Side-chain swaps in a nanobody designed against a Nocardioides multi-ubiquitin domain protein

The target is a multi-ubiquitin domain-containing protein from an unclassified Nocardioides, possibly a single domain of it. The site is a short helix flanked by strands and loops, and the binder is a nanobody. All structures and effects on binding described here come from computation, not from measurement.

Target sequence: MTATATEKHTDDNDNNGNKGHPTKTFTLIINTRKTDWNKEQISYEDLVQIRFPGKVLDETEEVTIAYTRGPKENREGSLTAGRSVYVKNQMTFDVYLTIRS

Starting nanobody: QVQLQESGGGLVQAGGSLRLSCAASEHLSSSYAMGWFRQAPGKEREFVAAIFLSNGGTYYADSVKGRFTISRDNAKRTQYLQMSSLKPEDTAVYYCAAWRILRRRTSGDSGYYWGQGTQVTVSS

Folding the sequences together gives this model.
């Protein structure tokens, strides 16, 4: 039951020699699979689509997202609809679909 | 109702390139993603690529990463799929789609719009 971090953190640890390019690339772990991500934040909606491409959630469905290994400002917690978190390399997400009645 | 119109399919040799286009008849809100699915004979329809209308973020199936690029021209309400290094395994009907990524709807609609499909055939 961890609140979603909204802290802006401009200092990053991307020192992989990507200085001449406009984007940074992170390796995220989503349900044990490595995924390349090129943005400093990732949203609930991004993760739903990465895990379930093309999914439209109906009113009986809920996606629960938990994260660990995040940056200092949001090391671990839950990510809810309409929210985003900052990422770092090897940040880990668990994305689960459940049916509610 | 939004209608999606694909174009650009055809026959191409392995190693070749094609560019698919999909025009929307109306403006789609930022609560949607647009993208492509494909279906080969006897197979299930599979995801190919998506672009989020909110932020322009892109996402690709593993089978096409590095070979396909999705983009969008918002002024023309058109998205594009640039396909390069095509393989016979890419042969399929390609469907343009738009789907709602925000859930807060209570209507009975499915939240999907589909084009009619365009055939891509890659010969060896």
């Amino acid at each position: 039951m961890t609140a979603t971090a909204t802290e802006k953190h401009t200092d990053d640890n991307d020192n992989n020699g990507n200085k001449g390019h406009p984007t940074k690339t992170f390796t995220l772990i989503i349900n044990t699979r490595k995924t390349d991500w090129n943005k400093e934040q990732i949203s609930y909606e991004d993760l739903v689509q990465i895990r379930f491409p093309g999914k439209v959630l109906d009113e009986t469905e809920e996606v629960t997202i938990a994260y660990t290994r995040g940056p200092k400002e949001n090391r671990e917690g839950s990510l809810t609809a309409g929210r985003s978190v900052y990422v770092k390399n090897q940040m880990t997400f668990d994305v689960y679909l459940t049916i509610r009645s | 109702q939004v209608q999606l119109q694909e174009s650009g399919g055809g026959l191409v040799q392995a190693g070749g390139s094609l560019r698919l286009s999909c025009a929307a008849s109306e403006h789609l809100s930022s609560s949607y993603a647009m993208g492509w699915f494909r279906q080969a004979p006897g197979k299930e329809r599979e995801f190919v690529a998506a672009i989020f209308l909110s932020n322009g973020g892109t996402y690709y199936a593993d089978s096409v990463k590095g070979r396909f690029t999705i983009s969008r021209d918002n002024a023309k309400r058109t998205q594009y799929l640039q396909m390069s290094s095509l393989k016979p395994e890419d042969t399929a009907v390609y469907y343009c789609a738009a789907w709602r990524i925000l859930r807060r709807r209570t209507s009975g609609d499915s939240g999907y719009y589909w084009g009619q499909g365009t055939q891509v055939t890659v010969s060896s």

Numbering runs sequentially along each chain, not by an antibody scheme. At the start, binder F52 and Y59 in CDR2 and W99, I101 and L102 in CDR3 cover the target helix at E45, D46, Q49 and I50. Binder R103 and Y112 hydrogen-bond to the target backbone between G54 and E61. In the framework, F47 rests on target P53 and D62 forms a salt bridge with target R33. Each variant is made from, and compared with, the best design so far, called the incumbent.

I101E, in CDR3, gives a poorer predicted binder. The isoleucine lies against target Q49. In a shifted pose, the glutamate meets target E45 and makes hydrogen bonds with D46 and Q49, but its charge sits close to that of D46. Repulsion on this acidic stretch of helix probably outweighs the new bonds.

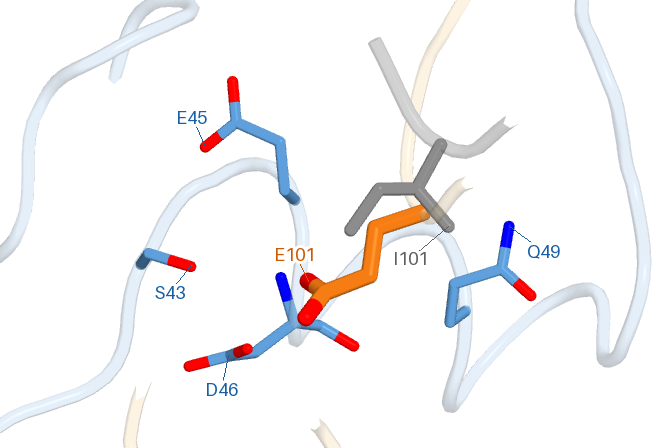
I101E beside target S43, E45, D46 and Q49, with the old side chain gray, the new one orange and target residues blue. Each close-up shows one of several predicted models, with close polar atoms joined by dashes; only those that persist from model to model count as bonds in the text.

I101V with Y112N, both in CDR3, is a far poorer predicted binder. In the incumbent, I101 touches target Q49, while Y112 covers target G54 and V56 and bonds to their backbone. Both replacements are smaller and may leave gaps, but the variant cannot be placed reliably on the target, so its contacts are unknown.

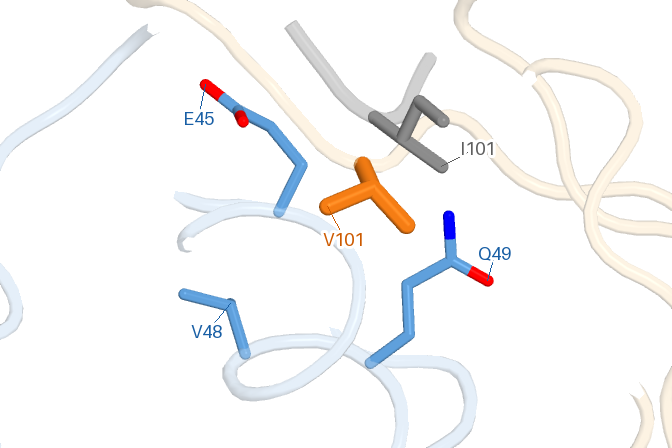
I101V with target E45, V48 and Q49.

Combining G57E in CDR2 with R103F in CDR3 yields a poorer predicted binder. Where glycine only grazes target K39, E57 forms a salt bridge with it and reaches target W37. Phenylalanine, however, cannot make the arginine's hydrogen bonds to the backbone of target D58 and E61, and only brushes L57. The pose shifts, and binder W99 and I101 lose target Q49.

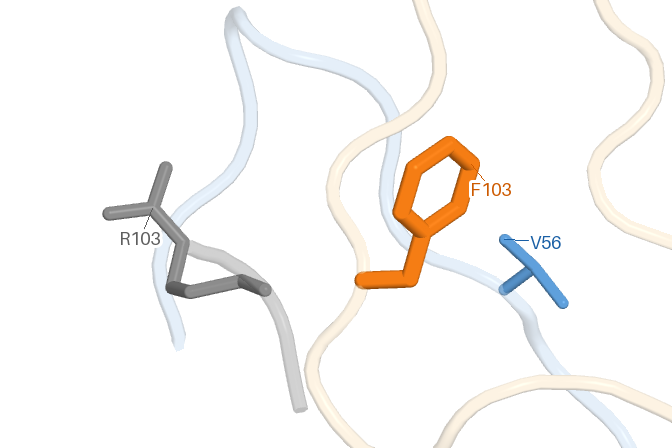
R103F near target V56, with the old binder laid onto the new pose.

The variant carrying Y59R and R103Y is a far poorer predicted binder. It replaces both the ring that rests on target I50 and the arginine that bonds to the backbone of target D58 and E61. No dependable pose emerges, so contacts cannot show which swap is responsible.

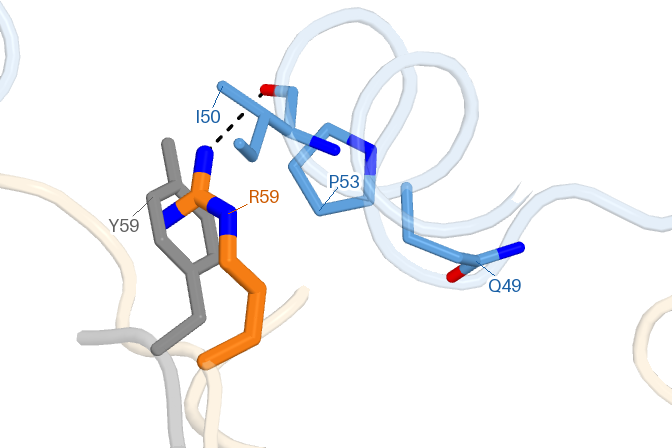
Y59R with target Q49, I50 and P53.

I101T makes a better predicted binder and becomes the incumbent. Threonine lies against target Q49 just as isoleucine does, so this contact does not explain the gain. A small, uncharged polar group may simply suit the polar face of the helix better than a hydrocarbon or an acid does.

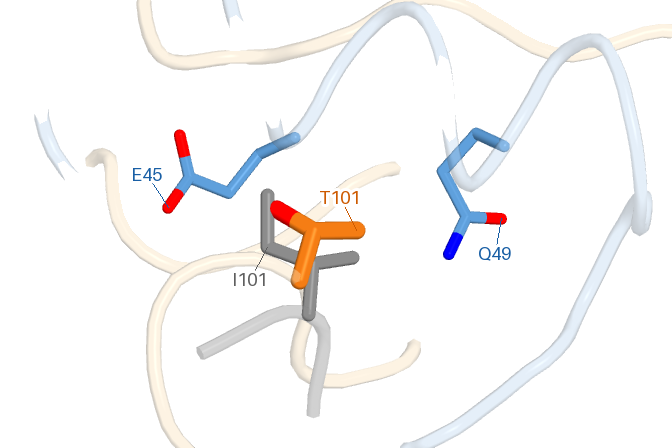
I101T with target E45 and Q49.

With F52M, in CDR2, the design is a poorer predicted binder. The phenylalanine spans target W37, D46 and Q49, whereas methionine reaches E45 and Q49. The pose shifts, and binder Y59 leaves target T35 for W37 and D46. A flat, rigid ring seems to fit between strand and helix better than a flexible chain.

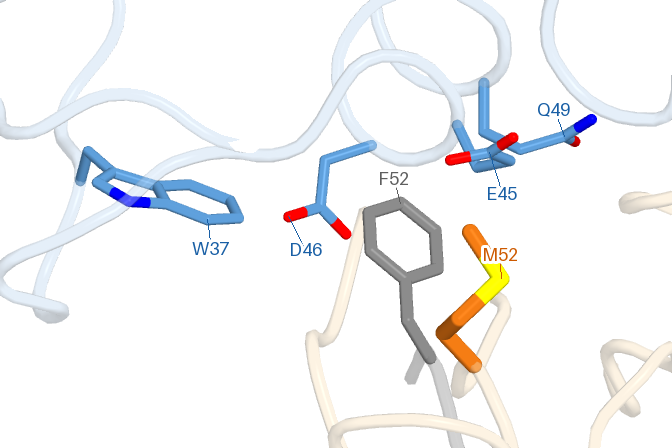
F52M with target W37, E45, D46 and Q49.

F52L together with R105G, in CDR3, produces a far poorer predicted binder. Leucine keeps target D46 and Q49 but trades W37 for E45. R105 lies along target V56 and D58, with a salt bridge to D58 and a backbone bond to L57, while glycine merely skims E59. As the pose moves, binder D62 loses its salt bridge to target R33 and W99 its hydrogen bond to target Q49. Either swap could contribute.

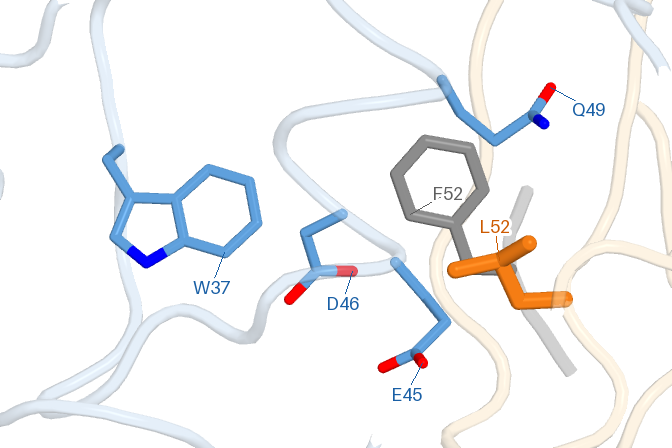
F52L with target W37, E45, D46 and Q49.

G56A in CDR2 and L102M in CDR3 together give a poorer predicted binder. Glycine sits at the edge of target N38 and K39, and alanine makes no lasting contact. Methionine meets target E45 as leucine does. These small local changes explain little, but the pose shifts, parting binder F52 from target W37 and breaking the hydrogen bond from W99 to target Q49.

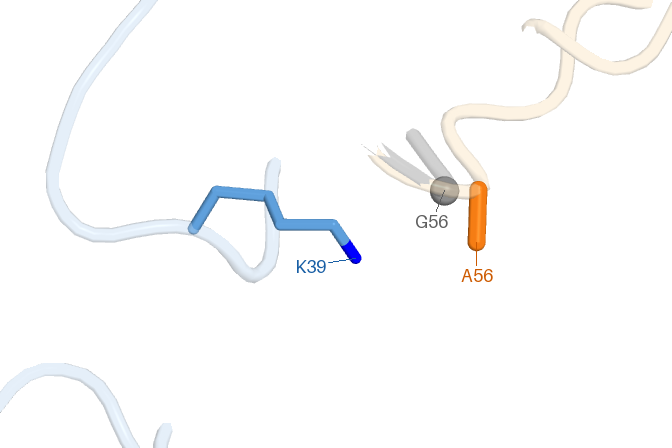
G56A near target K39.

T101K paired with R104D, both in CDR3, is a poorer predicted binder. Lysine keeps the threonine's contact with target Q49 and adds a salt bridge to D46. Aspartate loses all of the arginine's hold on target L57, D58 and E61, and in the shifted pose binder R105 also loses contacts with that loop. An acid facing an acidic loop plausibly costs more than the new salt bridge returns.

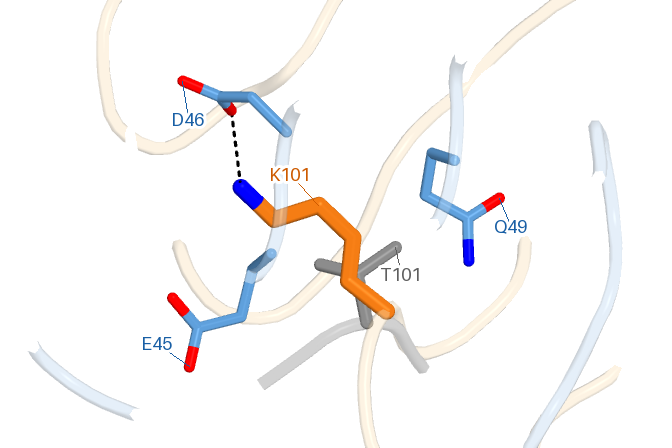
T101K with target E45, D46 and Q49.

The CDR2 swaps F52Y and Y59A make a far poorer predicted binder. Of target W37, D46 and Q49, position 52 retains only Q49. Y59 covers target T35, I50 and P53, whereas alanine hardly reaches T6 and P53. The pose moves and binder W99 comes away from target Q49. The added hydroxyl, the missing ring or both may unseat CDR2.

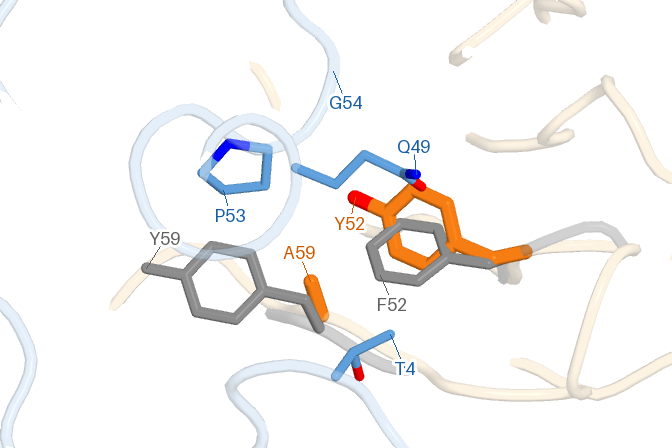
F52Y and Y59A with target T4, Q49, P53 and G54, the old binder laid onto the new pose.

N55D with Y59R, also in CDR2, is a far poorer predicted binder. N55 hydrogen-bonds to target D46 and, through its backbone, to K39. Aspartate exchanges these for a salt bridge with K39. R59 keeps target I50 but not T35 or P53, and the pose shifts. Charge may count against both swaps, since they bring an acid toward target D46 and a base toward the strand bearing target R33.

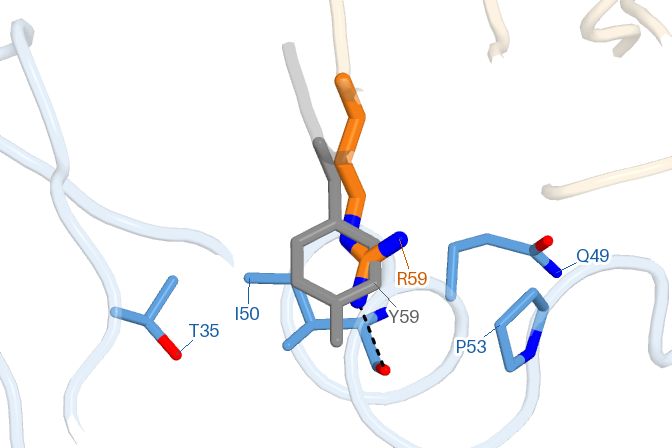
Y59R with target T35, Q49, I50 and P53.

Making W99Y and R105A in CDR3 leaves a poorer predicted binder. Tyrosine reproduces the tryptophan's hydrogen bond to target Q49 and its contacts with Q49, G54 and V56. Alanine keeps the backbone bond to target L57 but gives up V56 and the salt bridge to D58, and the pose shifts. The lost charge is the more visible cost, although the smaller ring may matter too.

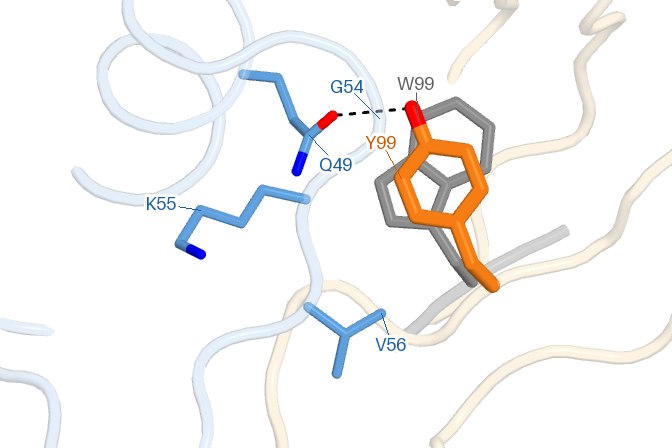
W99Y with target Q49, G54, K55 and V56.

R104K and Y112K together give a better predicted binder, and both are carried forward. R104 bonds to the backbone of target D58 and E61. K104 instead lies along target V56 and D58 and pairs backbone to backbone with L57, taking over contacts from binder R105. K112 preserves the tyrosine's bond to target G54 and its contact with G54 and V56, so a ring appears unnecessary there. Binder F52 also gains target I50. Extra positive charge may suit this acidic site, but neither swap can be credited alone.

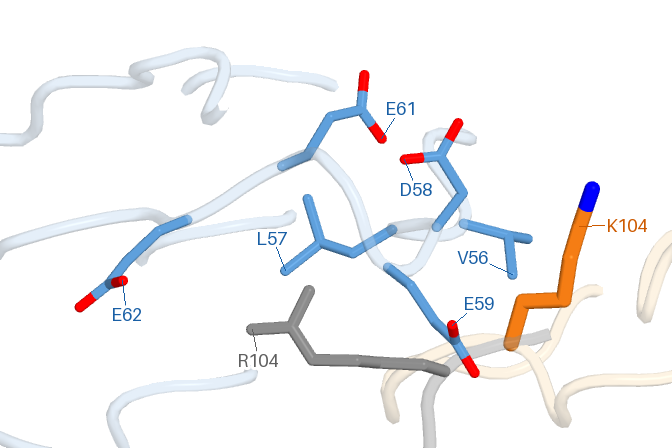
R104K with target V56, L57, D58, E59, E61 and E62.

Y59D with R103Y is a better predicted binder and takes over as the incumbent. Aspartate gives up the tyrosine's contact with target T35, keeps I50 and adds a salt bridge to R33, which also gains a hydrogen bond from the backbone of binder Y60. Y103 stays against target L57 and D58 and keeps the arginine's bond to the E61 backbone, though not to D58. R103Y also appears in a far poorer variant alongside Y59R, which suggests that the charge at position 59 matters, although the two backgrounds differ.

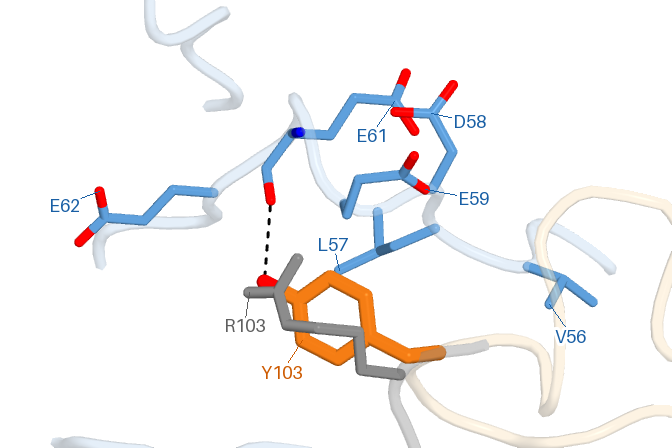
R103Y with target V56, L57, D58, E59, E61 and E62.

The neighboring CDR2 swaps S54D and N55T yield a far poorer predicted binder. In the incumbent, S54 lies just within reach of target D46, and N55 bonds to target D46 and K39. The variant has no trustworthy pose. It may suffer from placing one carboxylate beside another while removing the amide that bonds to D46.

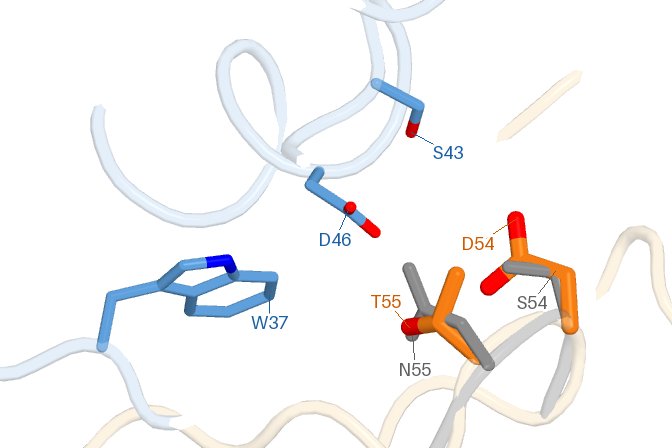
N55T and S54D with target W37, S43 and D46, the variant laid onto the earlier design's pose.

With G57S in CDR2 and R100K in CDR3, the design is a far poorer predicted binder. Glycine only skirts target W37, N38 and K39, but serine presses on W37, and binder F52 loses that residue. Lysine, like arginine, makes only glancing contact with target K55 and V56, while binder L102 loses target L57. A side chain at 57 may crowd CDR2, though the contacts scarcely account for so large a drop.

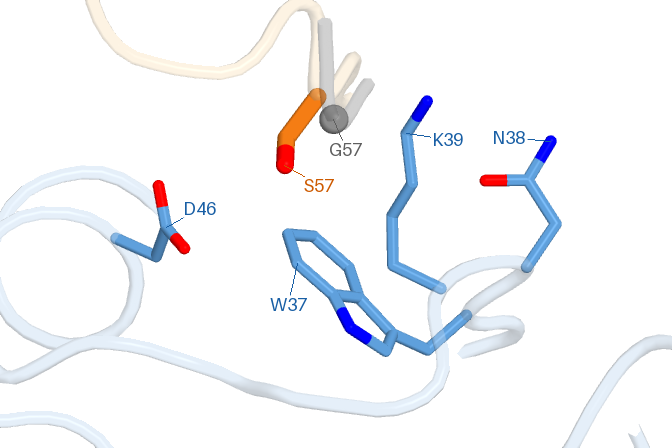
G57S with target W37, N38, K39 and D46.

D59V plus R100V gives a poorer predicted binder. V59 still meets target I50 but cannot form the salt bridge to R33, and the bond from binder Y60 to R33 goes too. Position 100 stays at the margin of target Q49, K55 and V56 with either residue, so the loss around R33 is the likelier cause.

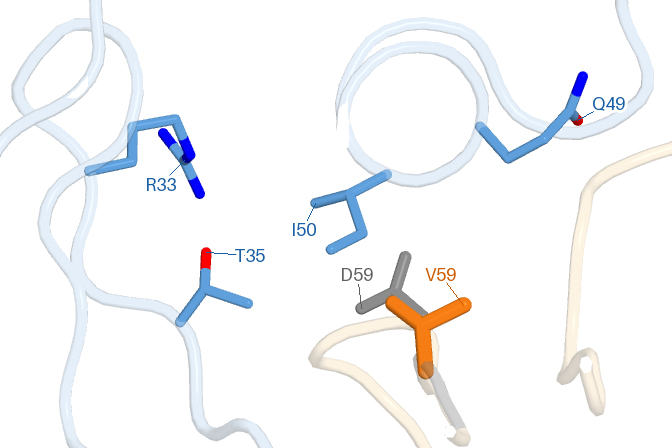
D59V with target R33, T35, Q49 and I50.

F52V combined with T58Y, both in CDR2, is a far poorer predicted binder. F52 contacts target W37, D46, Q49 and I50, while T58 lightly touches target D36, W37 and N38. Valine may be too short and tyrosine too bulky, but with no reliable placement of the variant this remains conjecture.

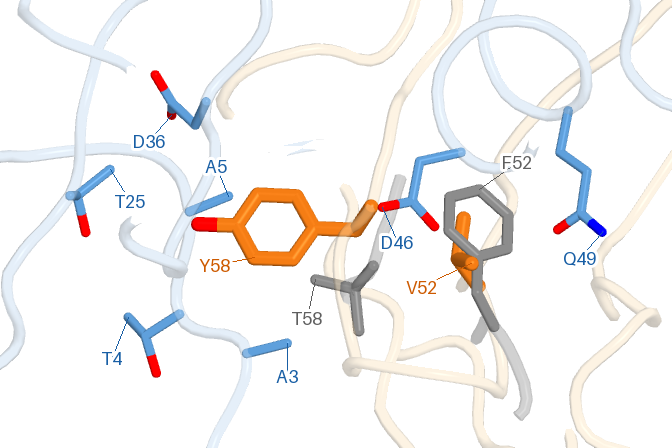
F52V and T58Y with target A3, T4, A5, T25, D36, D46 and Q49.

The best design overall carries Y59D, I101T, R103Y, R104K and Y112K. It is a far better predicted binder than the starting nanobody, and its interface is modelled with confidence.

Final nanobody: QVQLQESGGGLVQAGGSLRLSCAASEHLSSSYAMGWFRQAPGKEREFVAAIFLSNGGTDYADSVKGRFTISRDNAKRTQYLQMSSLKPEDTAVYYCAAWRTLYKRTSGDSGKYWGQGTQVTVSS

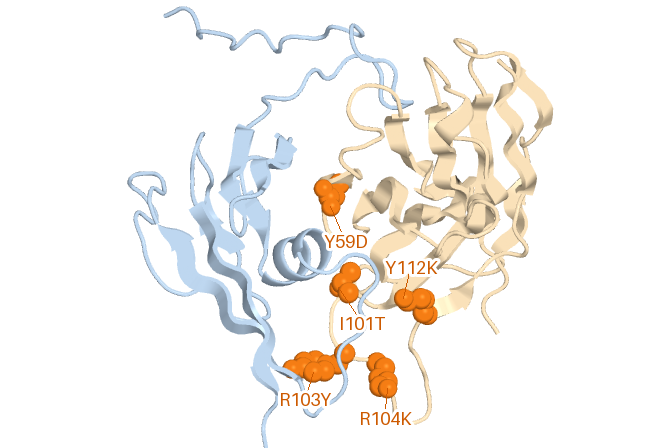
The whole final complex, with the target pale blue, the binder pale orange and the side chains that differ from the start as orange spheres.

On the target helix, the predictions favor phenylalanine at binder position 52, bridging target W37 and the helix, together with W99 and a small, neutral threonine at 101 around target Q49. N55 supplies an uncharged hydrogen-bond partner for target D46. Facing target R33, they favor an acid at binder position 59 alongside D62. Along the target's loop, the favored design pairs the backbones of L102 and K104 with target L57, and uses side chains that can both make close contact and donate a hydrogen bond: Y103 toward target E61 and K112 toward target G54.

The predictions disfavor replacing binder F52, placing acids near target D46 or D58 (binder positions 54, 55, 101 and 104), putting arginine at 59, trimming R105, and adding side chains to G56 or G57. Only positions 52 and 101 are tested by single swaps, so the other preferences are inferred from paired changes and are less certain.